# Reading a nanobody interface with a DUF1579 protein, one mutation at a time

The target is a DUF1579 domain-containing protein from the Terrabacteria group: MAETIDEAREAAATTQAPTRNPGLKALEKLVGTWKVSGETKGQLVYEWMEGGFFLIARGDTEQGGKRTKHIEIIGYDHEAGAEPANVLTSRLYTDQGDTLSYTHEVDDKGVTSWFGAKGSPAAFRARWIDDDTLSGAWEWPGGGYTLTLSRIKPSGAR

The starting binder is a nanobody: DVQLVESGGGLVNPGGSLRLSCAASGRISSDYLMGWFRQAPGKEREFVVAITWDGSTFDAVSLEGRFTISRDNAKNTVYLQINSLRPEDTAVYYCASINSKKMNLEAMRRYVDYWGQGTLVTVSS

In silico complex, binder last:
């Protein structure tokens, strides 16, 4: 009896899960399947990785006749044994062998993403038009492109 | 037509520095980014850093700010300063002219209109 109680207490202590960064809550609106339209066309799918610490995006998009597939892992980096990062970042991997990094700020009004570090001259700014529509643009000196994400719903839904 | 010629590669010790140059043989319009890519043995060519016509820069975050791009428009030349060199920086470094009006950041390598021939950087160790 006493041994089993101590074992249960020890097991409970060793199974206590780490706390998710509260900033991840803002990513919940992105979860789902999205049609991409504008100068970039295609589809994006966002889903939580098991555990809820990282959002996975899978993209299949085309721009200027060039199709790219990618996986992006979005979250707060946490090196083992270190303090978790307090900056939302992502790493993106393409079917062309490219690896890219981004920094994000996401809230209930929209998304800001920088290519590389915050303050990069290449930045994406988008706003929620409604719960099912996110619209914005990438911009940098000399160029940019617009895009809109529209949530794909089951047949017959609004 | 534009030709890009890199120079300044070589063998260096860990912790050292190098400055690479990229001279362009023709006018580079403001519609182009200038940038540096690198290709380590057995890997795909990867983005390092770019500079816009107005001098703004952006780089790959994983390089920890050790790579600094600059340009001298009067000399039609772009530079890459590499500091605190590590063995993993060993690669062929390529100068590139990227069409900024048509570019997609997820596929930047595929929007390069002009590549240099490359210059080898070897970090001993």
């Amino acid at each position: 009896m006493a041994e089993t109680i101590d074992e249960a207490r020890e097991a409970a202590a060793t199974t206590q899960a780490p706390t998710r960064n509260p900033g991840l809550k803002a990513l919940e609106k992105l979860v789902g399947t999205w049609k991409v339209s504008g100068e970039t066309k295609g589809q994006l799918v966002y889903e939580w990785m098991e555990g809820g610490f990282f959002l996975i995006a899978r993209g299949d998009t085309e721009q200027g006749g060039k199709r790219t597939k990618h996986i992006e892992i979005i979250g707060y980096d946490h090196e083992a044994g270190a303090e978790p990062a307090n900056v939302l970042t992502s790493r993106l991997y393409t079917d062309q062998g490219d690896t890219l990094s981004y920094t994000h700020e996401v809230d209930d009004k929209g998304v800001t993403s920088w290519f590389g570090a915050k303050g990069s001259p290449a930045a994406f700014r988008a706003r929620w038009i409604d719960d099912d529509t996110l619209s914005g643009a990438w911009e940098w000196p000399g160029g940019g492109y617009t895009l809109t994400l529209s949530r794909i719903k089951p047949s017959g839904a609004r | 037509d534009v030709q890009l010629v890199e120079s300044g590669g070589g063998l260096v010790n860990p912790g050292g520095s190098l400055r690479l140059s990229c001279a362009a043989s023709g006018r580079i319009s403001s519609d182009y980014l200038m940038g540096w890519f690198r290709q380590a043995p057995g890997k795909e060519r990867e983005f390092v850093v770019a500079i816009t016509w107005d001098g703004s820069t952006f780089d790959a975050v994983s390089l920890e700010g050790r790579f600094t791009i600059s340009r001298d428009n009067a000399k039609n030349t772009v530079y890459l300063q590499i500091n605190s060199l590590r063995p993993e920086d060993t690669a062929v470094y390529y100068c590139a002219s990227i069409n900024s009006k048509k570019m997609n950041l997820e596929a930047m390598r595929r929007y390069v209109d002009y590549w240099g021939q490359g210059t080898l950087v070897t970090v001993s160790s």

The site lies mostly on strands. The binder's CDR2 rests against target Pro121 and Pro141, while CDR3 spans an aromatic patch (Phe115, Trp138, Trp140, Tyr145) and a polar stretch from Gln63 to Thr68. Numbering is sequential along each chain, rather than by an antibody scheme.

All structures and binding outcomes here are computed predictions, not assay results. Each trial mutates the current lead, initially the starting binder, and is compared with it.

## Ala107→Asn

In CDR3, Ala107 grazes target Thr68. Does asparagine increase predicted binding, decrease it or leave it unchanged?

Result: Essentially unchanged. Asn107 hydrogen-bonds to Thr68, but burying a polar group may cost as much as the bond returns. Alanine stays.

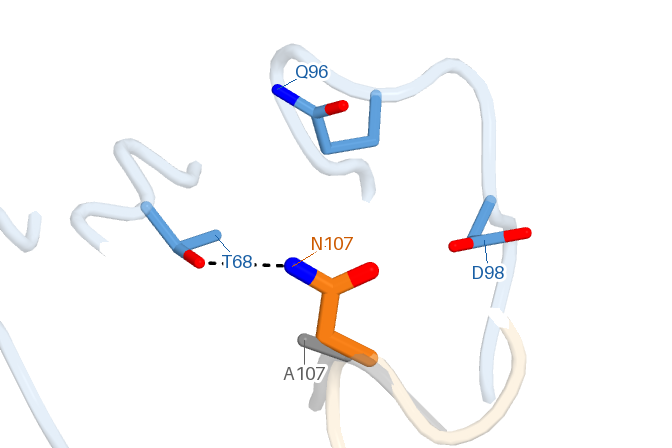
Ala107→Asn near Thr68, Gln96 and Asp98, with the old side chain gray, the new one orange and target residues blue. In every panel, a dashed line is a polar contact in that particular model; some don't hold up in repeat predictions, and the text doesn't count them.

## Ser56→Pro

Ser56 in CDR2 rests against target Pro121. Would proline be a step backward?

Result: Yes, predicted binding worsens. Pro56 still meets Pro121, but binder Asp54 leaves target Pro141. Proline's rigid ring may distort the loop, so serine stays.

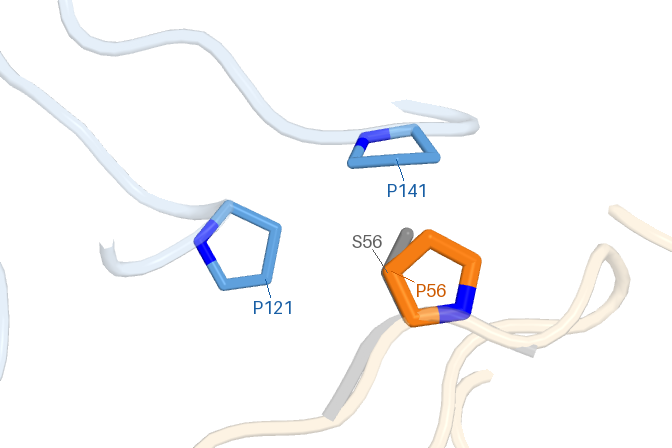
Ser56→Pro beside target Pro121 and Pro141.

## Leu105→Trp

Leu105 in CDR3 nestles among target Phe115, Ala122, Trp138 and Trp140. Which way, if any, would tryptophan move predicted binding?

Result: Sharply upward. Trp105 keeps those partners, and its backbone gains hydrogen bonds to target Tyr102 and Tyr145. The broad indole probably fills this aromatic hollow better. Although binder Arg109 loses its salt bridge to target Asp98, this becomes the current lead.

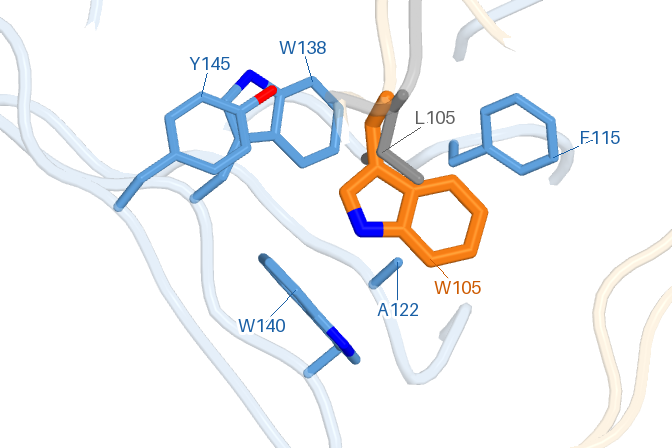
Leu105→Trp among target Phe115, Ala122, Trp138, Trp140 and Tyr145.

## Met103→Leu

Met103 in CDR3 lies against target Trp140, its backbone hydrogen-bonded to target Gln63. What is leucine's predicted effect?

Result: Negative, and strongly so. Leu103 loses the bond and only brushes Gln63, Trp140 and Tyr145. A branched chain seems unable to settle where flexible methionine does. Methionine stays.

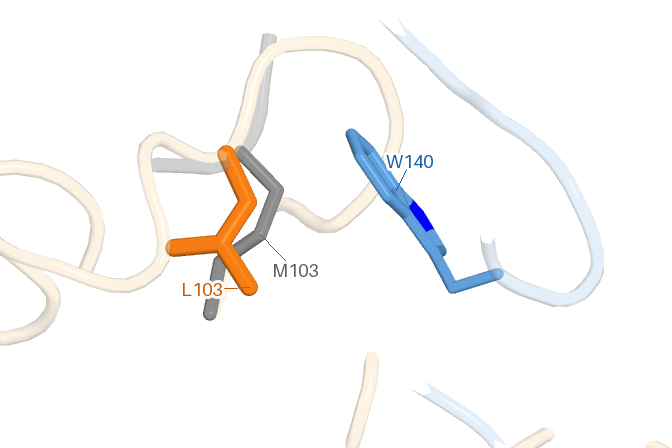
Met103→Leu beside target Trp140.

## Ser100→Thr

Ser100 in CDR3 hydrogen-bonds to target Trp140 and the backbone of Gly142. Does threonine improve modelled recognition?

Result: No, it is about the same. Thr100 keeps only the Gly142 bond, but a compact side chain with a hydroxyl appears sufficient. Serine stays.

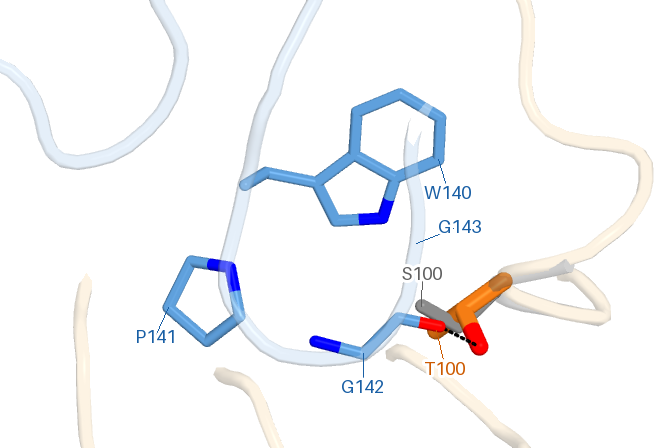
Ser100→Thr beside target Trp140, Pro141, Gly142 and Gly143.

## Ser100→Met

The same serine bonds to target Trp140 and Gly142. With methionine, is predicted binding increased, decreased or unchanged?

Result: Decreased. Met100 merely skims the target from Trp140 to Gly142, and binder Trp105 loses its bond to target Tyr145. A long chain without a hydroxyl probably fits this turn poorly. Serine stays.

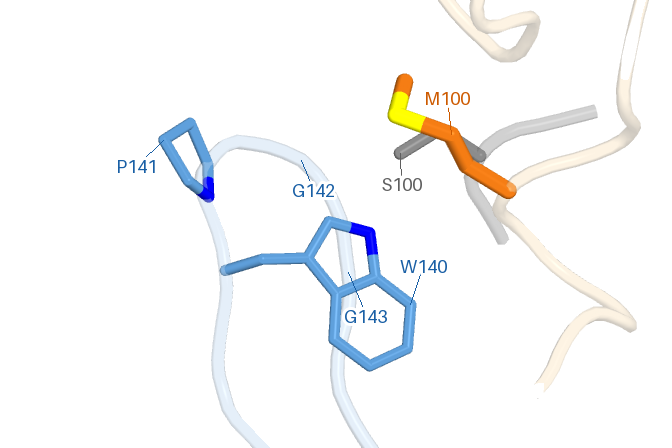
Ser100→Met beside target Trp140, Pro141, Gly142 and Gly143.

## Ala107→Val

In the current lead, Ala107 sits against target Thr68. Would valine be a setback?

Result: Yes, predicted binding worsens greatly. No reliable bound arrangement emerges, so contacts cannot explain why. Since asparagine was tolerated in the starting binder, branching next to the backbone may be the trouble. Alanine stays.

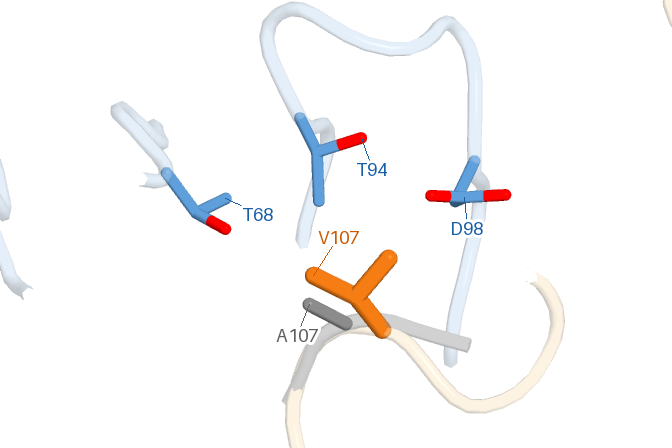
Ala107→Val near target Thr68, Thr94 and Asp98.

## Phe58→Met

Phe58 in CDR2 covers target Pro121 and Ala122. In what direction, if any, would methionine shift predicted binding?

Result: Upward. Met58 keeps both partners, while binder Asp54 regains target Pro141, Asn104 bonds to target Tyr145 and Glu106 reaches target Trp138. A pliable chain may let the loops seat better. This becomes the current lead.

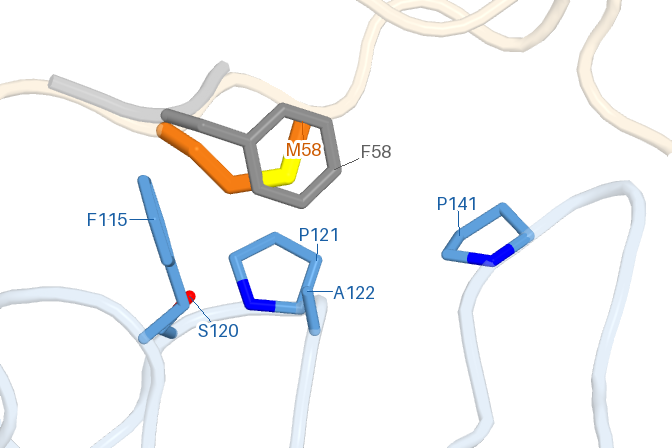
Phe58→Met near target Phe115, Ser120, Pro121, Ala122 and Pro141.

## Arg110→Gln

Arg110 in CDR3 lies along target Lys66 and Gln96, hydrogen-bonding to both and to the backbone of Arg67. What is glutamine's predicted effect?

Result: Neutral. Gln110 keeps most contacts, trading the Gln96 bond for one to target Thr68. The positive charge seems dispensable, but arginine stays.

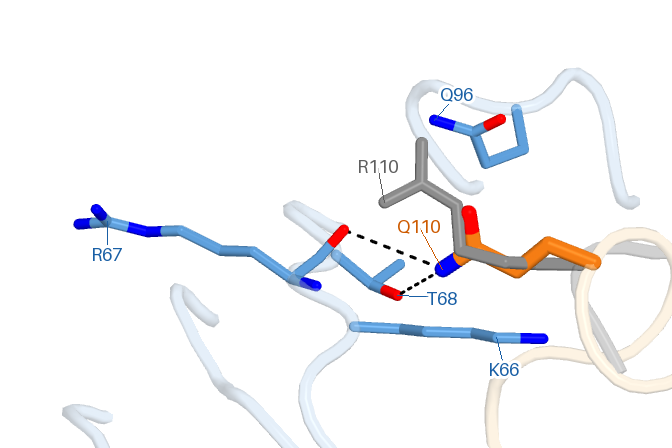
Arg110→Gln among target Lys66, Arg67, Thr68 and Gln96.

## Tyr111→Trp

Tyr111 in CDR3 leans on target Lys66 and hydrogen-bonds to the backbone of target Gln63. Does tryptophan confer better recognition?

Result: No, predicted recognition is far worse. Trp111 touches Gln63, Gly64 and Lys66 but loses the bond, suggesting that extra surface cannot replace tyrosine's hydroxyl. Tyrosine stays.

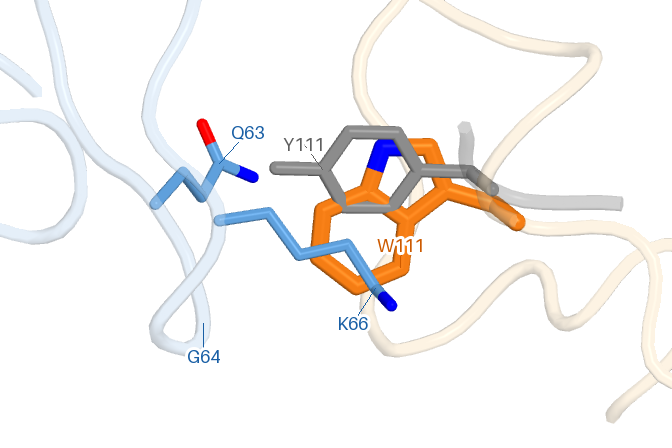
Tyr111→Trp beside target Gln63, Gly64 and Lys66.

## Glu106→Phe

Glu106 in CDR3 contacts target Leu92 and Trp138, close to the like charge of target Glu72. Does phenylalanine raise predicted binding, lower it or leave it alone?

Result: It lowers it. Phe106 removes the like-charge pairing and adds contacts with target His70 and Tyr102, but binder Ser100, Asn104 and Met108 lose hydrogen bonds. The ring may unsettle the loop. Glutamate stays.

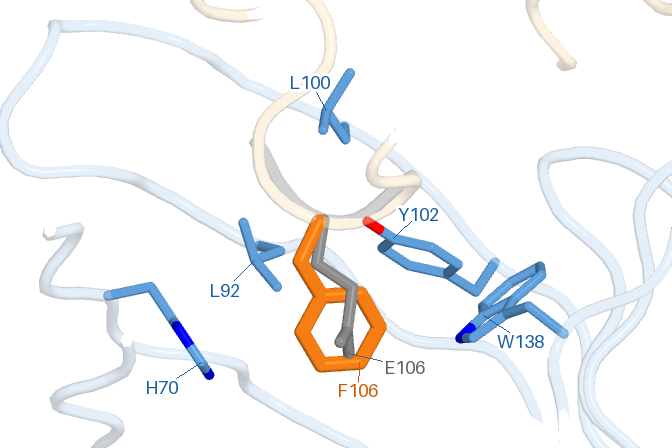
Glu106→Phe among target His70, Leu92, Leu100, Tyr102 and Trp138.

## Arg109→Lys

Arg109 in CDR3 hydrogen-bonds to the backbone of target Gln96 and rests on target Asp98, bonding to it through its own backbone. Would lysine be a step backward?

Result: No, a predicted step forward. Lys109 keeps the Asp98 contacts and bonds to the backbone of Gly97 instead of Gln96, while binder Tyr111 gains a bond to target Lys66's backbone. The slimmer tip may fit better. This becomes the current lead.

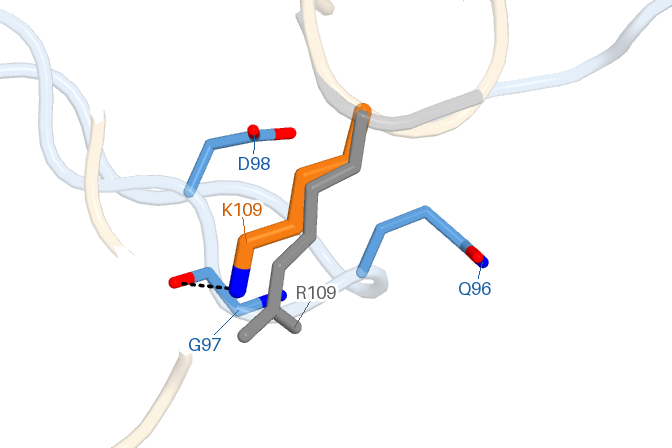
Arg109→Lys beside target Gln96, Gly97 and Asp98.

## Glu106→Leu

Glu106 still touches target Leu92 and Trp138, near Glu72. Which way, if any, would leucine move predicted binding?

Result: Steeply downward. Leu106 keeps only Leu92, and binder Lys109 and Arg110 lose hydrogen bonds. As with phenylalanine, a hydrophobic replacement seems to disturb the surrounding polar network. Glutamate stays.

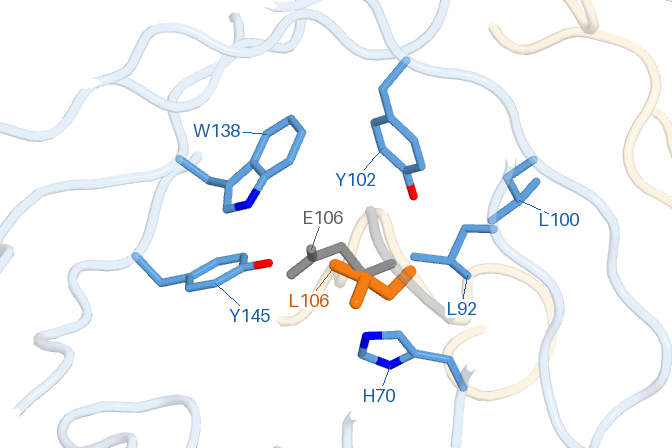
Glu106→Leu among target His70, Leu92, Leu100, Tyr102, Trp138 and Tyr145.

## Asn104→Lys

Asn104 in CDR3 hydrogen-bonds to target Gln63 and Tyr145. How is lysine expected to affect binding?

Result: Negatively, by a wide margin. Lys104 bonds to target Thr61 instead, and binder Met103 loses its hold on Gln63 and Trp140. Lysine probably overshoots the gap that asparagine bridges. Asparagine stays.

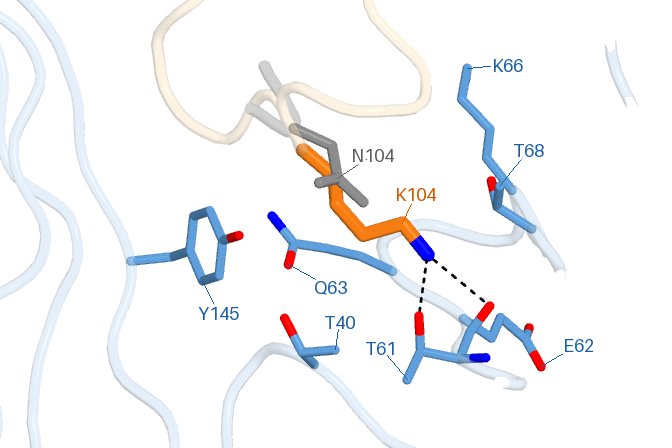
Asn104→Lys near target Thr40, Thr61, Glu62, Gln63, Lys66, Thr68 and Tyr145.

## Asn104→Gly

The same asparagine links target Gln63 and Tyr145. Does glycine improve recognition?

Result: No, modelled recognition falls sharply, leaving no trustworthy complex to inspect. Like lysine, glycine presumably cannot supply the bridge, and it may also loosen the loop. Asparagine stays.

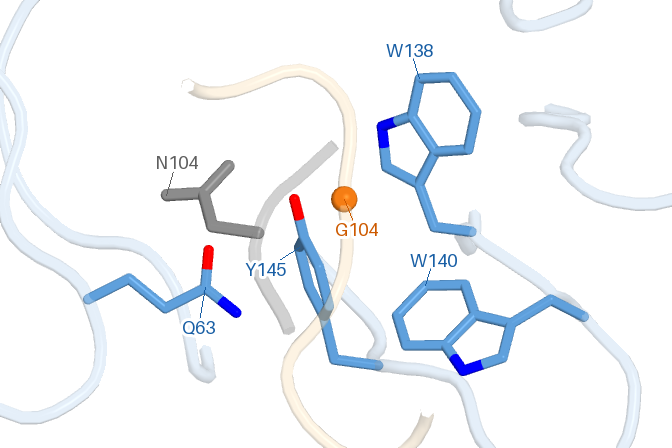
Asn104→Gly near target Gln63, Trp138, Trp140 and Tyr145.

## Ala107→Tyr

Ala107 remains against target Thr68. With tyrosine, is predicted binding increased, decreased or unchanged?

Result: Greatly decreased. Tyr107 touches Thr68 and reaches Thr94, but binder Trp105 loses its bond to target Tyr145 and Asp54 leaves target Pro141. The space seems to admit asparagine but neither a large ring nor valine's branch. Alanine stays.

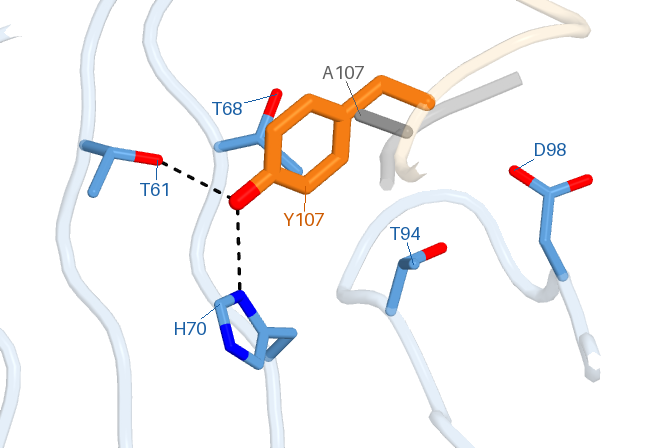
Ala107→Tyr near target Thr61, Thr68, His70, Thr94 and Asp98.

## Ser100→Asn

In the current lead, Ser100 rests on target Gly142. Would asparagine be a step backward?

Result: Yes, predicted binding worsens greatly. Asn100 bonds to target Trp140 and the backbone of Pro141, yet binder Trp105 loses its bond to target Tyr145, as with methionine here. Reaching beyond serine or threonine may displace the loop. Serine stays.

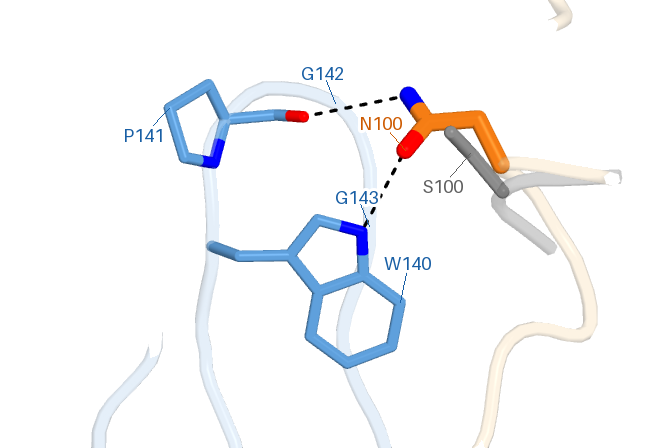
Ser100→Asn beside target Trp140, Pro141, Gly142 and Gly143.

## What this target wants

The best design carries Phe58→Met/Leu105→Trp/Arg109→Lys. It is predicted to bind far better than the starting nanobody, with a confidently modelled interface.

Its sequence is: DVQLVESGGGLVNPGGSLRLSCAASGRISSDYLMGWFRQAPGKEREFVVAITWDGSTMDAVSLEGRFTISRDNAKNTVYLQINSLRPEDTAVYYCASINSKKMNWEAMKRYVDYWGQGTLVTVSS

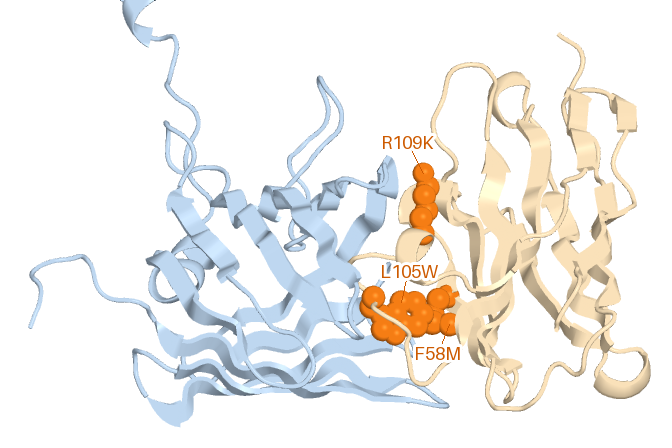
The final complex, with the target pale blue, the binder pale orange and the mutated side chains as orange spheres.

The predictions favor tryptophan at binder position 105, filling the hollow of target Phe115, Ala122, Trp138 and Trp140. They favor flexible methionines at 103, against target Trp140, and at 58, over target Pro121 and Ala122.

For polar contacts, they favor binder Asn104 bridging target Gln63 and Tyr145, Lys109 beside target Gly97 and Asp98, and Tyr111 bonding to the backbone of target Gln63 and Lys66. Position 110 accepts arginine or glutamine. Position 100 suits a small hydroxyl side chain, and 107 suits alanine, with asparagine tolerated in the starting binder.

They disfavor proline at 56, leucine at 103, lysine or glycine at 104, tryptophan at 111, longer chains at 100, and valine or tyrosine at 107. They also disfavor hydrophobic replacements for Glu106, despite the nearby target Glu72. A new local contact is best judged by what it costs the rest of the interface.